Interviewer: One loop arginine on our target, the tRNA threonylcarbamoyladenosine biosynthesis protein TsaE, sits surrounded by the light chain of an antibody Fv.

The target sequence is: MLLGERLRPGDVVLLTGELGAGKTTFVRGVAQGTGSSAPVASPTFQLVRVYPGRVQLAHVDLYRIENTSELRELGLEELAEQGAVVVEWGDRLEVDGAARIEIDHLGGDRRLIRTTRDLDH

The starting Fv is: VH: QVQLVQSGAEVKKPGSSVKVSCKASGGTSNSNTISWVRQAPGQGLEWMGWINLISGKSNYAQKFQGRVIITADESSNTAYMELNSLKSEDTAVYYCAKHERLYDPSNPNRSVNVLAIWGQGTMVTVSS VL: DIVLTQTPLSLPVSLGDQASISCRSSQSSSDKWLANLLHWYLQKPGQSPKLLIYKVSNRASGVPDRFSGSGSGTDFTLKISRVEAEDLGVYFCSQLGFRGRTTFGAGTKLELK

Folding the sequences together gives this model.
């Protein structure tokens, strides 16, 4: 939520952490911080969802990606030019200036969220 | 000091199933994910799949999709791997390995998931 | 899925030799955003594998500095500056792919001449 209030066009946030940790709840808070009222759900058939708001937020889920060709077709650079980008399953990526958010399970519905870098502005 | 202890060796007939257990005990880890890896005699390592012990989410290698079922019991901190329709080619040592997140010393904000802690292995022999 | 090709498959050495093992990945790194998530494991005779090097060049805890890793793109190398008897065994490279999927190379057996 605080992160979403600071997002600007060009910002990239990579969600990482243990495999199988739930990250969509975190994205819901980020979208709320950009001023979006649109429902946030884990993409089941789409790789990218775009949420309108103070800044456009592109929500990308790499879970369904099988290879680099599919990654290239997402057009991540173009999305970052149009607004902010939040990437679930971002462990495969390294992007200069991106923030990394580590999300761990603590049991039940509890999560531990750690931010490892401020966004470059 | 997390330790992984696996169930004992098994001898199975072709067409049957095997279920191997892997109990994590001691210490704490910064990841709740366990992978299963097998090794046929004299051969290399073959990754089969992972499961998150807390969320229950899993993913399988394409080769084993439809034949392997990986489950977890959070209350006992135990993962299970079940391989169905066994063939002689499935004769192998089956390892569980617990993931750990390690940090890059040159970029301490960057972590990676590795197979840091391995069980002792379970020999499964498939023969008639 | 990623295919990792290790060369050589067998590496006979004398104690004290330098040793070099190559691993080539089928996954292109032409996308500037992809990370190099390549790791090395050692399996000594009769033992479970153990992590040796993670993310190309970082030694795991307790790994002697005679082990070094390097590489980028599709080509990665593990070097041992001075082989000791405890280094004998099979070395596997490993790469994390999408969806948390892992691939291992076929292994390189480091053995005495």
């Amino acid at each position: 939520m605080l992160l979403g209030e600071r997002l600007r066009p060009g910002d990239v946030v990579l969600l990482t952490g243990e495999l199988g940790a739930g990250k969509t709840t975190f994205v819901r808070g980020v979208a709320q911080g950009t001023g979006s009222s649109a429902p946030v759900a884990s993409p089941t058939f789409q790789l990218v969802r775009v949420y309108p708001g103070r800044v456009q937020l592109a929500h990308v889920d790499l879970y369904r990606i099988e290879n680099t060709s599919e990654l290239r077709e997402l057009g991540l650079e173009e999305l970052a030019e149009q607004g902010a980008v939040v990437v679930e399953w971002g462990d495969r990526l390294e992007v200069d200036g991106a923030a990394r958010i580590e999300i761990d399970h603590l049991g039940g519905d509890r999560r531990l969220i750690r931010t490892t870098r401020d966004l470059d502005h | 000091q997390v330790q992984l202890v696996q169930s004992g060796a098994e001898v199975k007939k072709p067409g049957s199933s095997v279920k191997v257990s892997c109990k994590a005990s001691g210490g704490t880890s910064n990841s709740n994910t366990i992978s299963w890896v097998r090794q046929a005699p004299g051969q290399g390592l073959e990754w089969m799949g992972w499961i998150n012990l807390i969320s229950g989410k899993s993913n399988y290698a394409q080769k084993f999709q439809g034949r392997v079922i990986i489950t977890a019991d959070e209350s006992s901190n135990t993962a299970y791997m079940e391989l169905n329709s066994l063939k002689s080619e499935d004769t192998a040592v089956y390892y569980c390995a617990k993931h750990e997140r390690l940090y890059d010393p040159s970029n301490p904000n960057r972590s990676v998931n590795v197979l840091a802690i391995w069980g002792q292995g379970t020999m499964v022999t498939v023969s008639s | 899925d990623i295919v990792l090709t290790q060369t050589p498959l067998s590496l006979p050495v004398s104690l004290g030799d330098q040793a070099s093992i190559s691993c080539r990945s089928s996954q292109s790194s032409s996308d500037k955003w992809l990370a190099n998530l390549l790791h090395w494991y050692l399996q000594k005779p009769g033992q479970s594998p153990k992590l040796l090097i993670y993310k190309v060049s970082n030694r795991a805890s307790g790994v002697p500095d005679r082990f070094s890793g390097s590489g980028s793109g599709t080509d990665f190398t593990l070097k041992i500056s001075r082989v000791e008897a405890e280094d004998l065994g099979v070395y596997f490279c490993s790469q994390l792919g999408f969806r948390g999927r892992t691939t291992f190379g076929a292994g390189t057996k480091l053995e005495l001449k």

What kind of evidence are we discussing?

Designer: Every structure and outcome here is computed; none of these binders has been made or assayed. That arginine is Arg92. Numbering runs sequentially along each chain. Antibody residues carry VH or VL, and unprefixed residues belong to TsaE.

Interviewer: The first step pairs VH Arg110Tyr in CDR-H3 with VL Leu96Pro in CDR-L3. What happens?

Designer: Predicted affinity rises, and the pair enters the baseline, our best design so far. VH Arg110 forms a salt bridge with Glu94 but lies near the positive Arg100. Tyrosine rests against both and keeps the hydrogen bond to the Asp91 backbone, while VL Pro96 retains a backbone bond to Arg92. Relief of repulsion may help, though either substitution could be responsible.

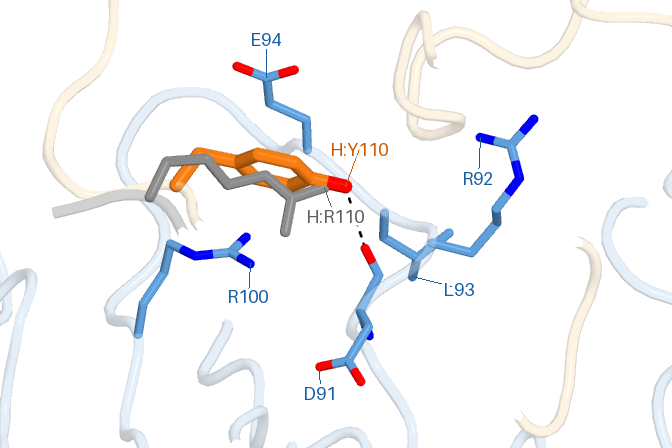
VH Arg110Tyr, with the old side chain gray, the new one orange, and target residues including Asp91, Glu94 and Arg100 blue. These views use one predicted model apiece and draw its polar contacts as dashes; a bond that most other predictions lack is treated as absent in the text.

Interviewer: What about VH Lys57Glu in CDR-H2?

Designer: It ranks about the same, so the baseline stays. Either side chain lies against Gly20, suggesting that charge matters little here.

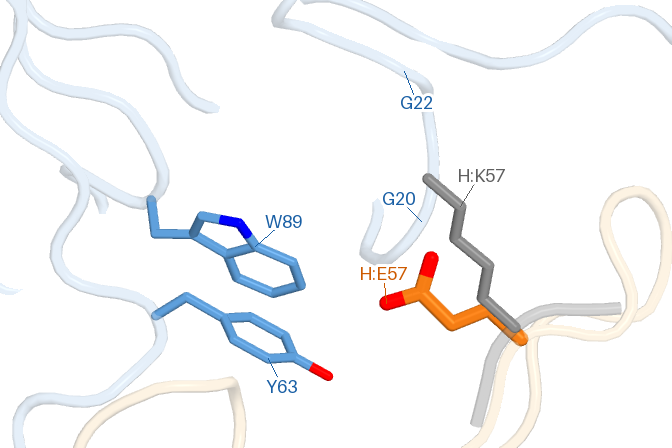
VH Lys57Glu near Gly20, Tyr63 and Trp89.

Interviewer: And VL Gly100Trp in CDR-L3?

Designer: Computed binding goes up, and the substitution is kept. Glycine only grazes Leu19 and Trp89, whereas tryptophan covers Gly17, Glu18 and Asp91, probably filling unused space. CDR-H1 also adjusts, gaining hydrogen bonds to Glu18 while letting go of Leu19.

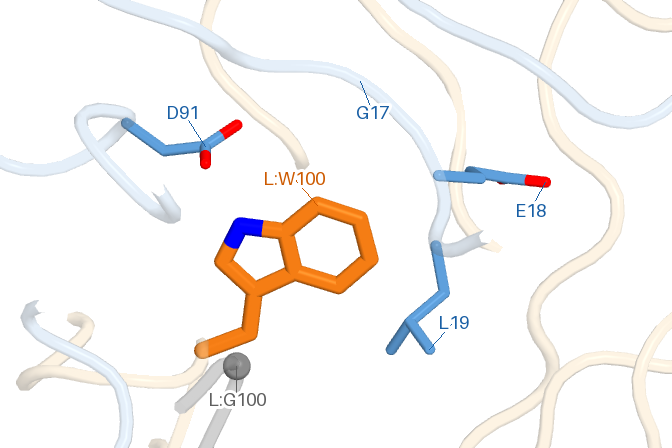
VL Gly100Trp beside Gly17, Glu18, Leu19 and Asp91.

Interviewer: How does VL Ser30Gly in CDR-L1 fare?

Designer: Predicted affinity holds level, and serine stays. It merely brushes Arg72, so glycine, which makes no lasting contact, apparently has little to lose.

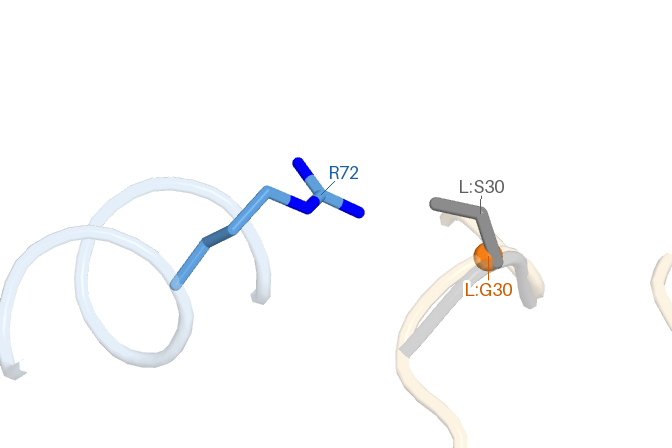
VL Ser30Gly near Arg72.

Interviewer: Suppose VH Tyr110Arg and VL Pro96Leu restore the original residues?

Designer: That ranks worse and is dropped. Arginine regains the Glu94 salt bridge along with its like-charged neighbor Arg100, and leucine hardly reaches Arg92. The hydrogen bond from VH Asn107 to Glu94 also disappears. This agrees with the first step, again without separating the substitutions.

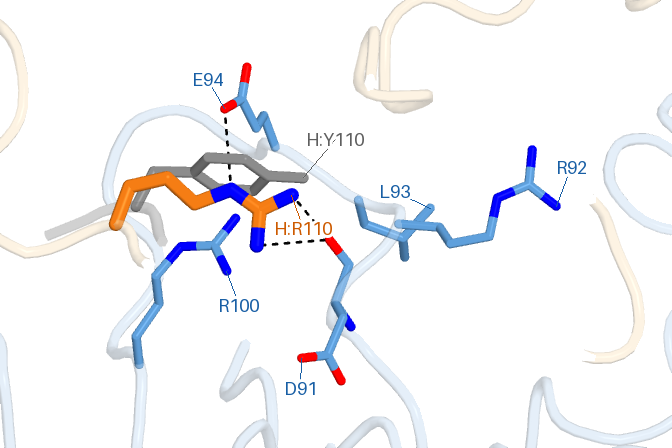
VH Tyr110Arg among Asp91, Glu94 and Arg100.

Interviewer: What does VH Tyr110Lys do alone?

Designer: It is expected to reduce affinity, so tyrosine remains. Lysine forms a salt bridge with Glu94 but gives up the Asp91 backbone bond and the packing against Arg100. This spot seems to prefer a neutral, hydrogen-bonding ring to a positive charge.

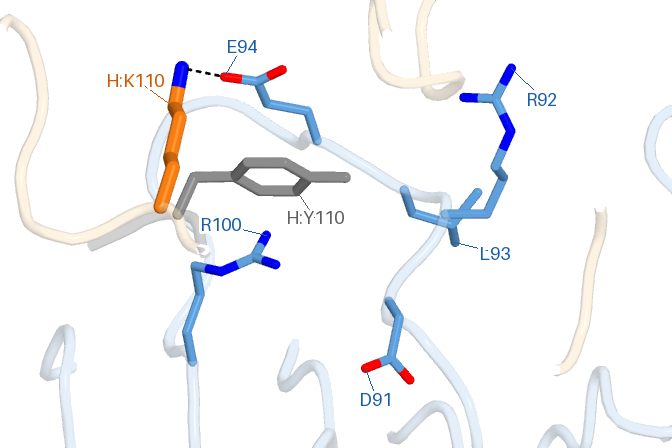
VH Tyr110Lys among Asp91, Glu94 and Arg100.

Interviewer: How about VL Lys32His with VL Ala35Trp, both in CDR-L1?

Designer: Computed binding goes down sharply, and neither is kept. In the baseline, VL Lys32 makes a salt bridge with Glu77, and the VL Ala35 backbone hydrogen-bonds to Arg92. Mostly neutral histidine could weaken the bridge, and tryptophan could crowd that close approach. The variant has no reliable modelled placement, so both ideas are inferences.

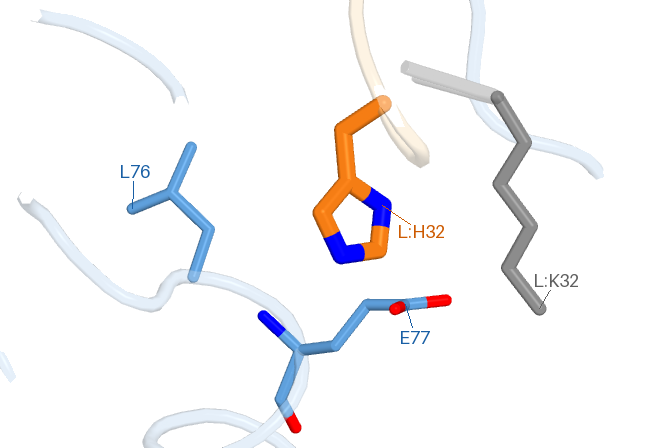
VL Lys32His, laid onto the earlier design's pose, near Leu76 and Glu77.

Interviewer: And VH Tyr110Lys together with VL Phe98Tyr in CDR-L3?

Designer: The pair ranks far worse and is set aside. VL Phe98 normally nestles among Ile65, Asn67, Leu71 and Arg92, where an added hydroxyl might be hard to bury. The drop exceeds that for lysine alone, which implicates VL Tyr98, at least in this combination, but the new contacts are too uncertain to describe.

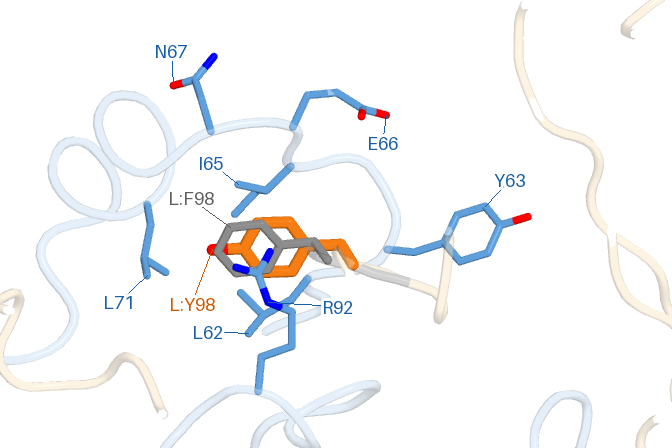
VL Phe98Tyr with Ile65, Asn67, Leu71 and Arg92.

Interviewer: What follows from VH Tyr110Asn plus VL Arg99Asp in CDR-L3?

Designer: Predicted affinity falls steeply, leaving the baseline unchanged. VL Arg99 pairs with Glu66 and hydrogen-bonds to the Tyr63 and Ile65 backbones. Aspartate could repel Glu66, while asparagine lacks the ring that lies against Glu94 and Arg100. No dependable arrangement emerges, and either change could be to blame.

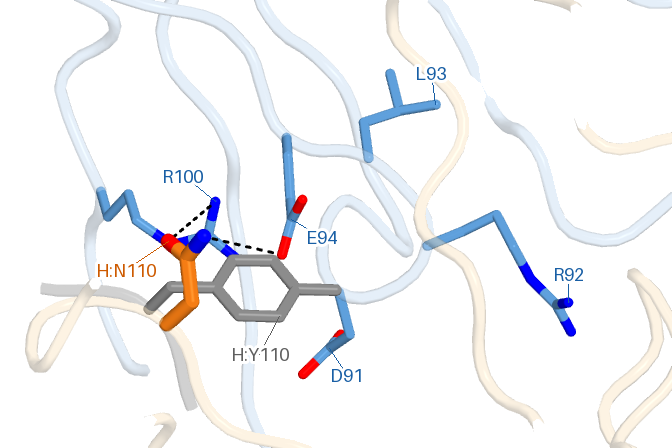
VH Tyr110Asn with Asp91, Glu94 and Arg100.

Interviewer: Take VH Ser31Thr in CDR-H1 with VL Trp100Gly. Where does that land?

Designer: It ranks worse, so neither carries forward. Threonine loses serine's hydrogen bond to Glu18, and glycine uncovers the patch formed by Gly17, Glu18 and Asp91. Given the earlier gain from tryptophan alone, its removal probably contributes.

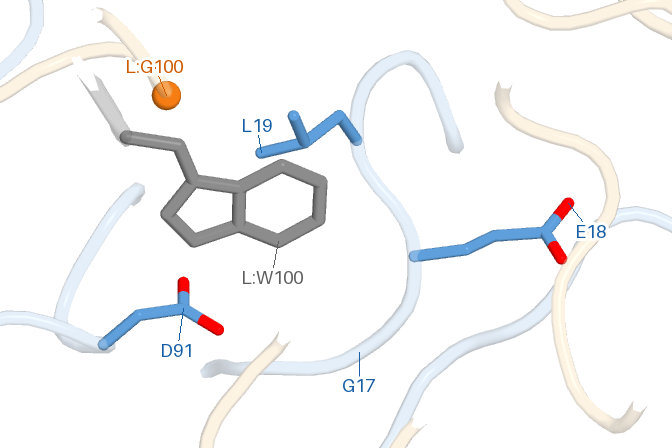
VL Trp100Gly beside Gly17, Glu18, Leu19 and Asp91.

Interviewer: What about VL Leu34Arg in CDR-L1?

Designer: This is expected to reduce affinity greatly, and leucine stays. Leucine leans on Arg92, so arginine would plausibly bring positive charges together. The variant cannot be positioned with confidence, which leaves that explanation tentative.

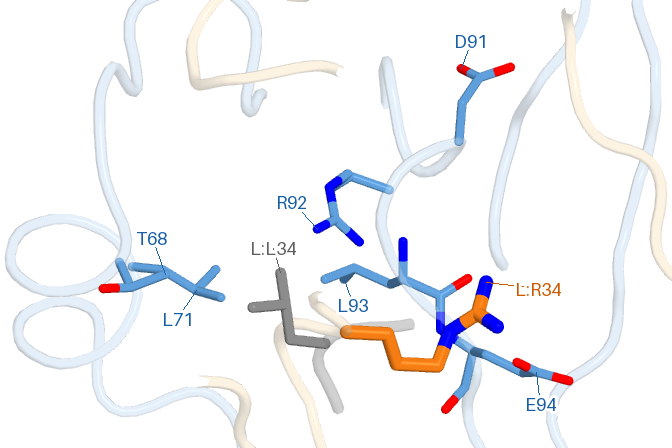
VL Leu34Arg, laid onto the earlier design's pose, near Thr68, Leu71 and Arg92.

Interviewer: And VH Asn109Ser in CDR-H3?

Designer: Computed binding goes up, and serine joins the baseline. Both residues use their backbone to hydrogen-bond with Arg100 and Thr116, and both sit against Thr116 and Arg117. The contacts don't explain the gain.

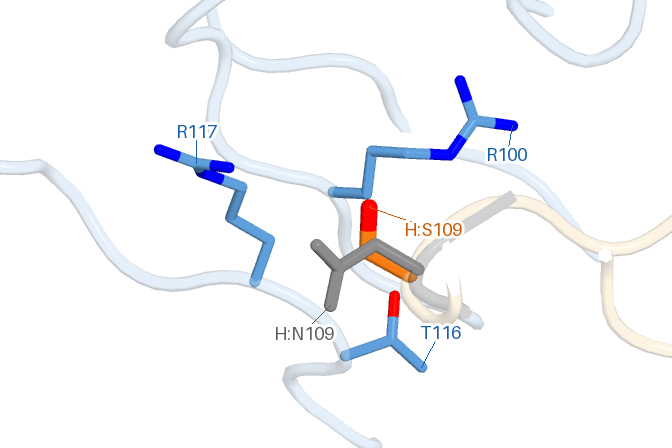
VH Asn109Ser beside Arg100, Thr116 and Arg117.

Interviewer: How does VH Ser58Asp in CDR-H2 compare?

Designer: Predicted affinity is essentially unchanged, so it isn't adopted. Either residue only skims Tyr63.

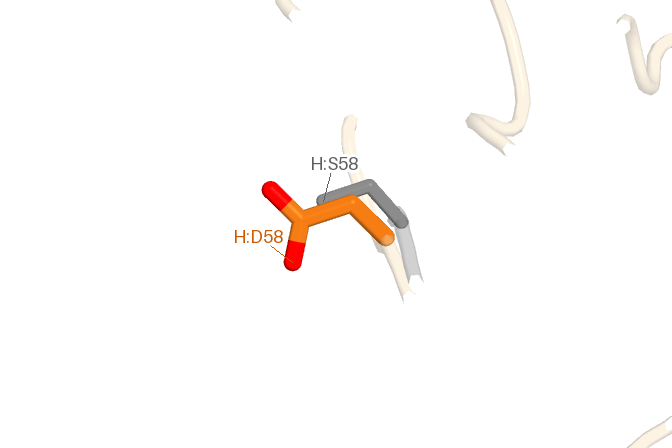
VH Ser58Asp, with no target residue close enough to draw.

Interviewer: What comes of VH Ser111Asn in CDR-H3?

Designer: It ranks about level, and serine is retained. Asparagine preserves the hydrogen bond to Glu102. Some bonds elsewhere vanish, including that from VH Tyr103 to Glu102, without an evident cost.

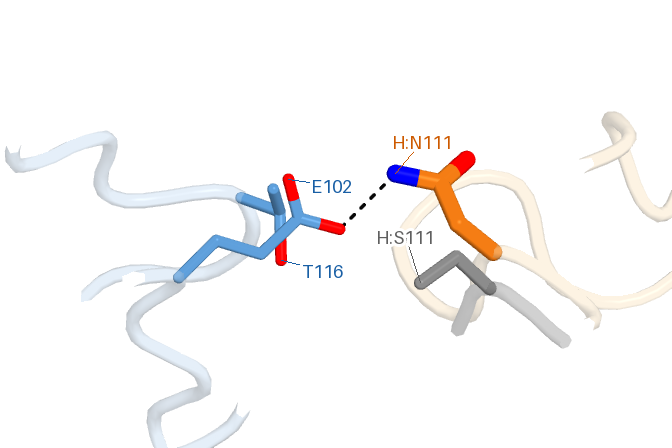
VH Ser111Asn near Glu102 and Thr116.

Interviewer: What happens with VL Asp31Glu in CDR-L1 and VL Arg99Val?

Designer: Together they are expected to enhance affinity, and both enter the baseline. The longer glutamate settles against Leu71, which aspartate scarcely reaches. Valine surrenders arginine's Glu66 salt bridge and its bonds to the target backbone, but fits against Tyr63 and Trp89, and VL Trp100 now meets Trp89 too. Added nonpolar packing may outweigh the lost polar contacts, though neither substitution can be credited alone.

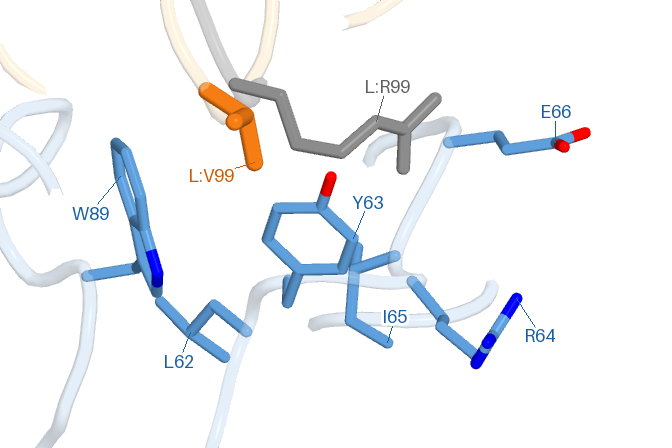
VL Arg99Val with Tyr63, Ile65, Glu66 and Trp89.

Interviewer: And VH Lys57Glu on this baseline?

Designer: Computed binding again stays about the same, and lysine remains. Glutamate loosens lysine's contact with Tyr63, while elsewhere VL Glu31 gains a salt bridge to Arg72. Neither charge appears preferred at this position.

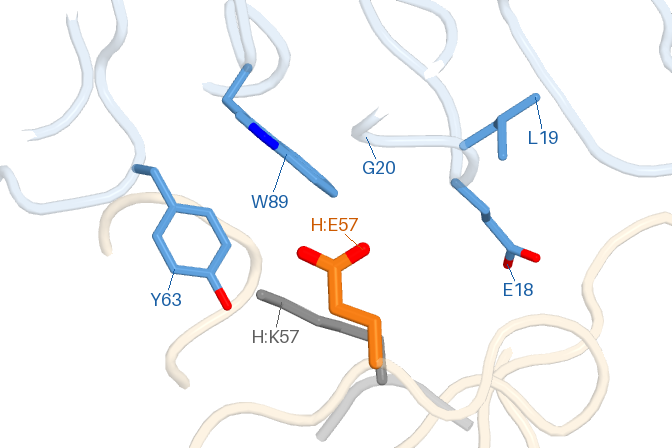
VH Lys57Glu near Glu18, Gly20, Tyr63 and Trp89.

Interviewer: Which design comes out best overall?

Designer: The one carrying VH Asn109Ser and VH Arg110Tyr with VL Asp31Glu, VL Leu96Pro, VL Arg99Val and VL Gly100Trp. It ranks far better than the start, and its interface is confidently predicted.

Its sequence is: VH: QVQLVQSGAEVKKPGSSVKVSCKASGGTSNSNTISWVRQAPGQGLEWMGWINLISGKSNYAQKFQGRVIITADESSNTAYMELNSLKSEDTAVYYCAKHERLYDPSNPSYSVNVLAIWGQGTMVTVSS VL: DIVLTQTPLSLPVSLGDQASISCRSSQSSSEKWLANLLHWYLQKPGQSPKLLIYKVSNRASGVPDRFSGSGSGTDFTLKISRVEAEDLGVYFCSQPGFVWRTTFGAGTKLELK

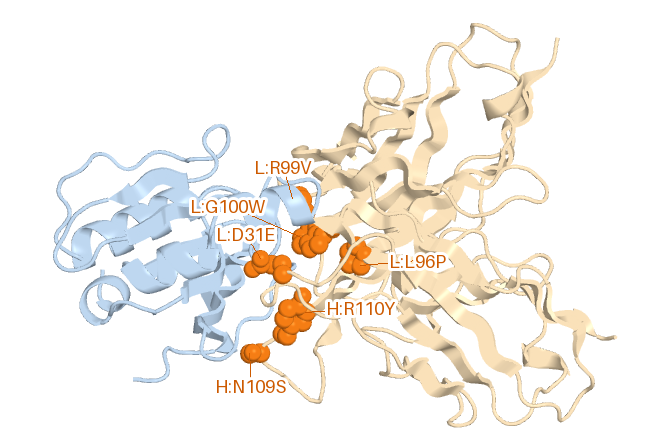
The final complex, with TsaE pale blue, the Fv pale orange, and side chains that differ from the start as orange spheres.

Interviewer: So what does this target want from a binder?

Designer: The predictions favor nonpolar side chains around Arg92, supplied by VL Leu34, VL Leu37 and VL Phe98, with backbone hydrogen bonds from VL Ala35 and VL Pro96. They favor a large ring at VL position 100, tyrosine at VH position 110 between Glu94 and Arg100, and serine over asparagine at VH position 109. VL Val99 against Tyr63 and Trp89 is favored in company with VL Glu31.

The modelled interface also rests on VL Trp33, in a hydrophobic patch including Leu76, Leu93 and Val95, and on VH Arg101, paired with Glu102 and Asp104, although no step varies either.

The predictions argue against a positive charge at VL position 34 or VH position 110, each close to a target arginine. Less certainly, because these changes come in pairs, they discourage bulk at VL position 35, a hydroxyl on VL Phe98, an acid at VL position 99, and losing the VL Lys32 charge beside Glu77.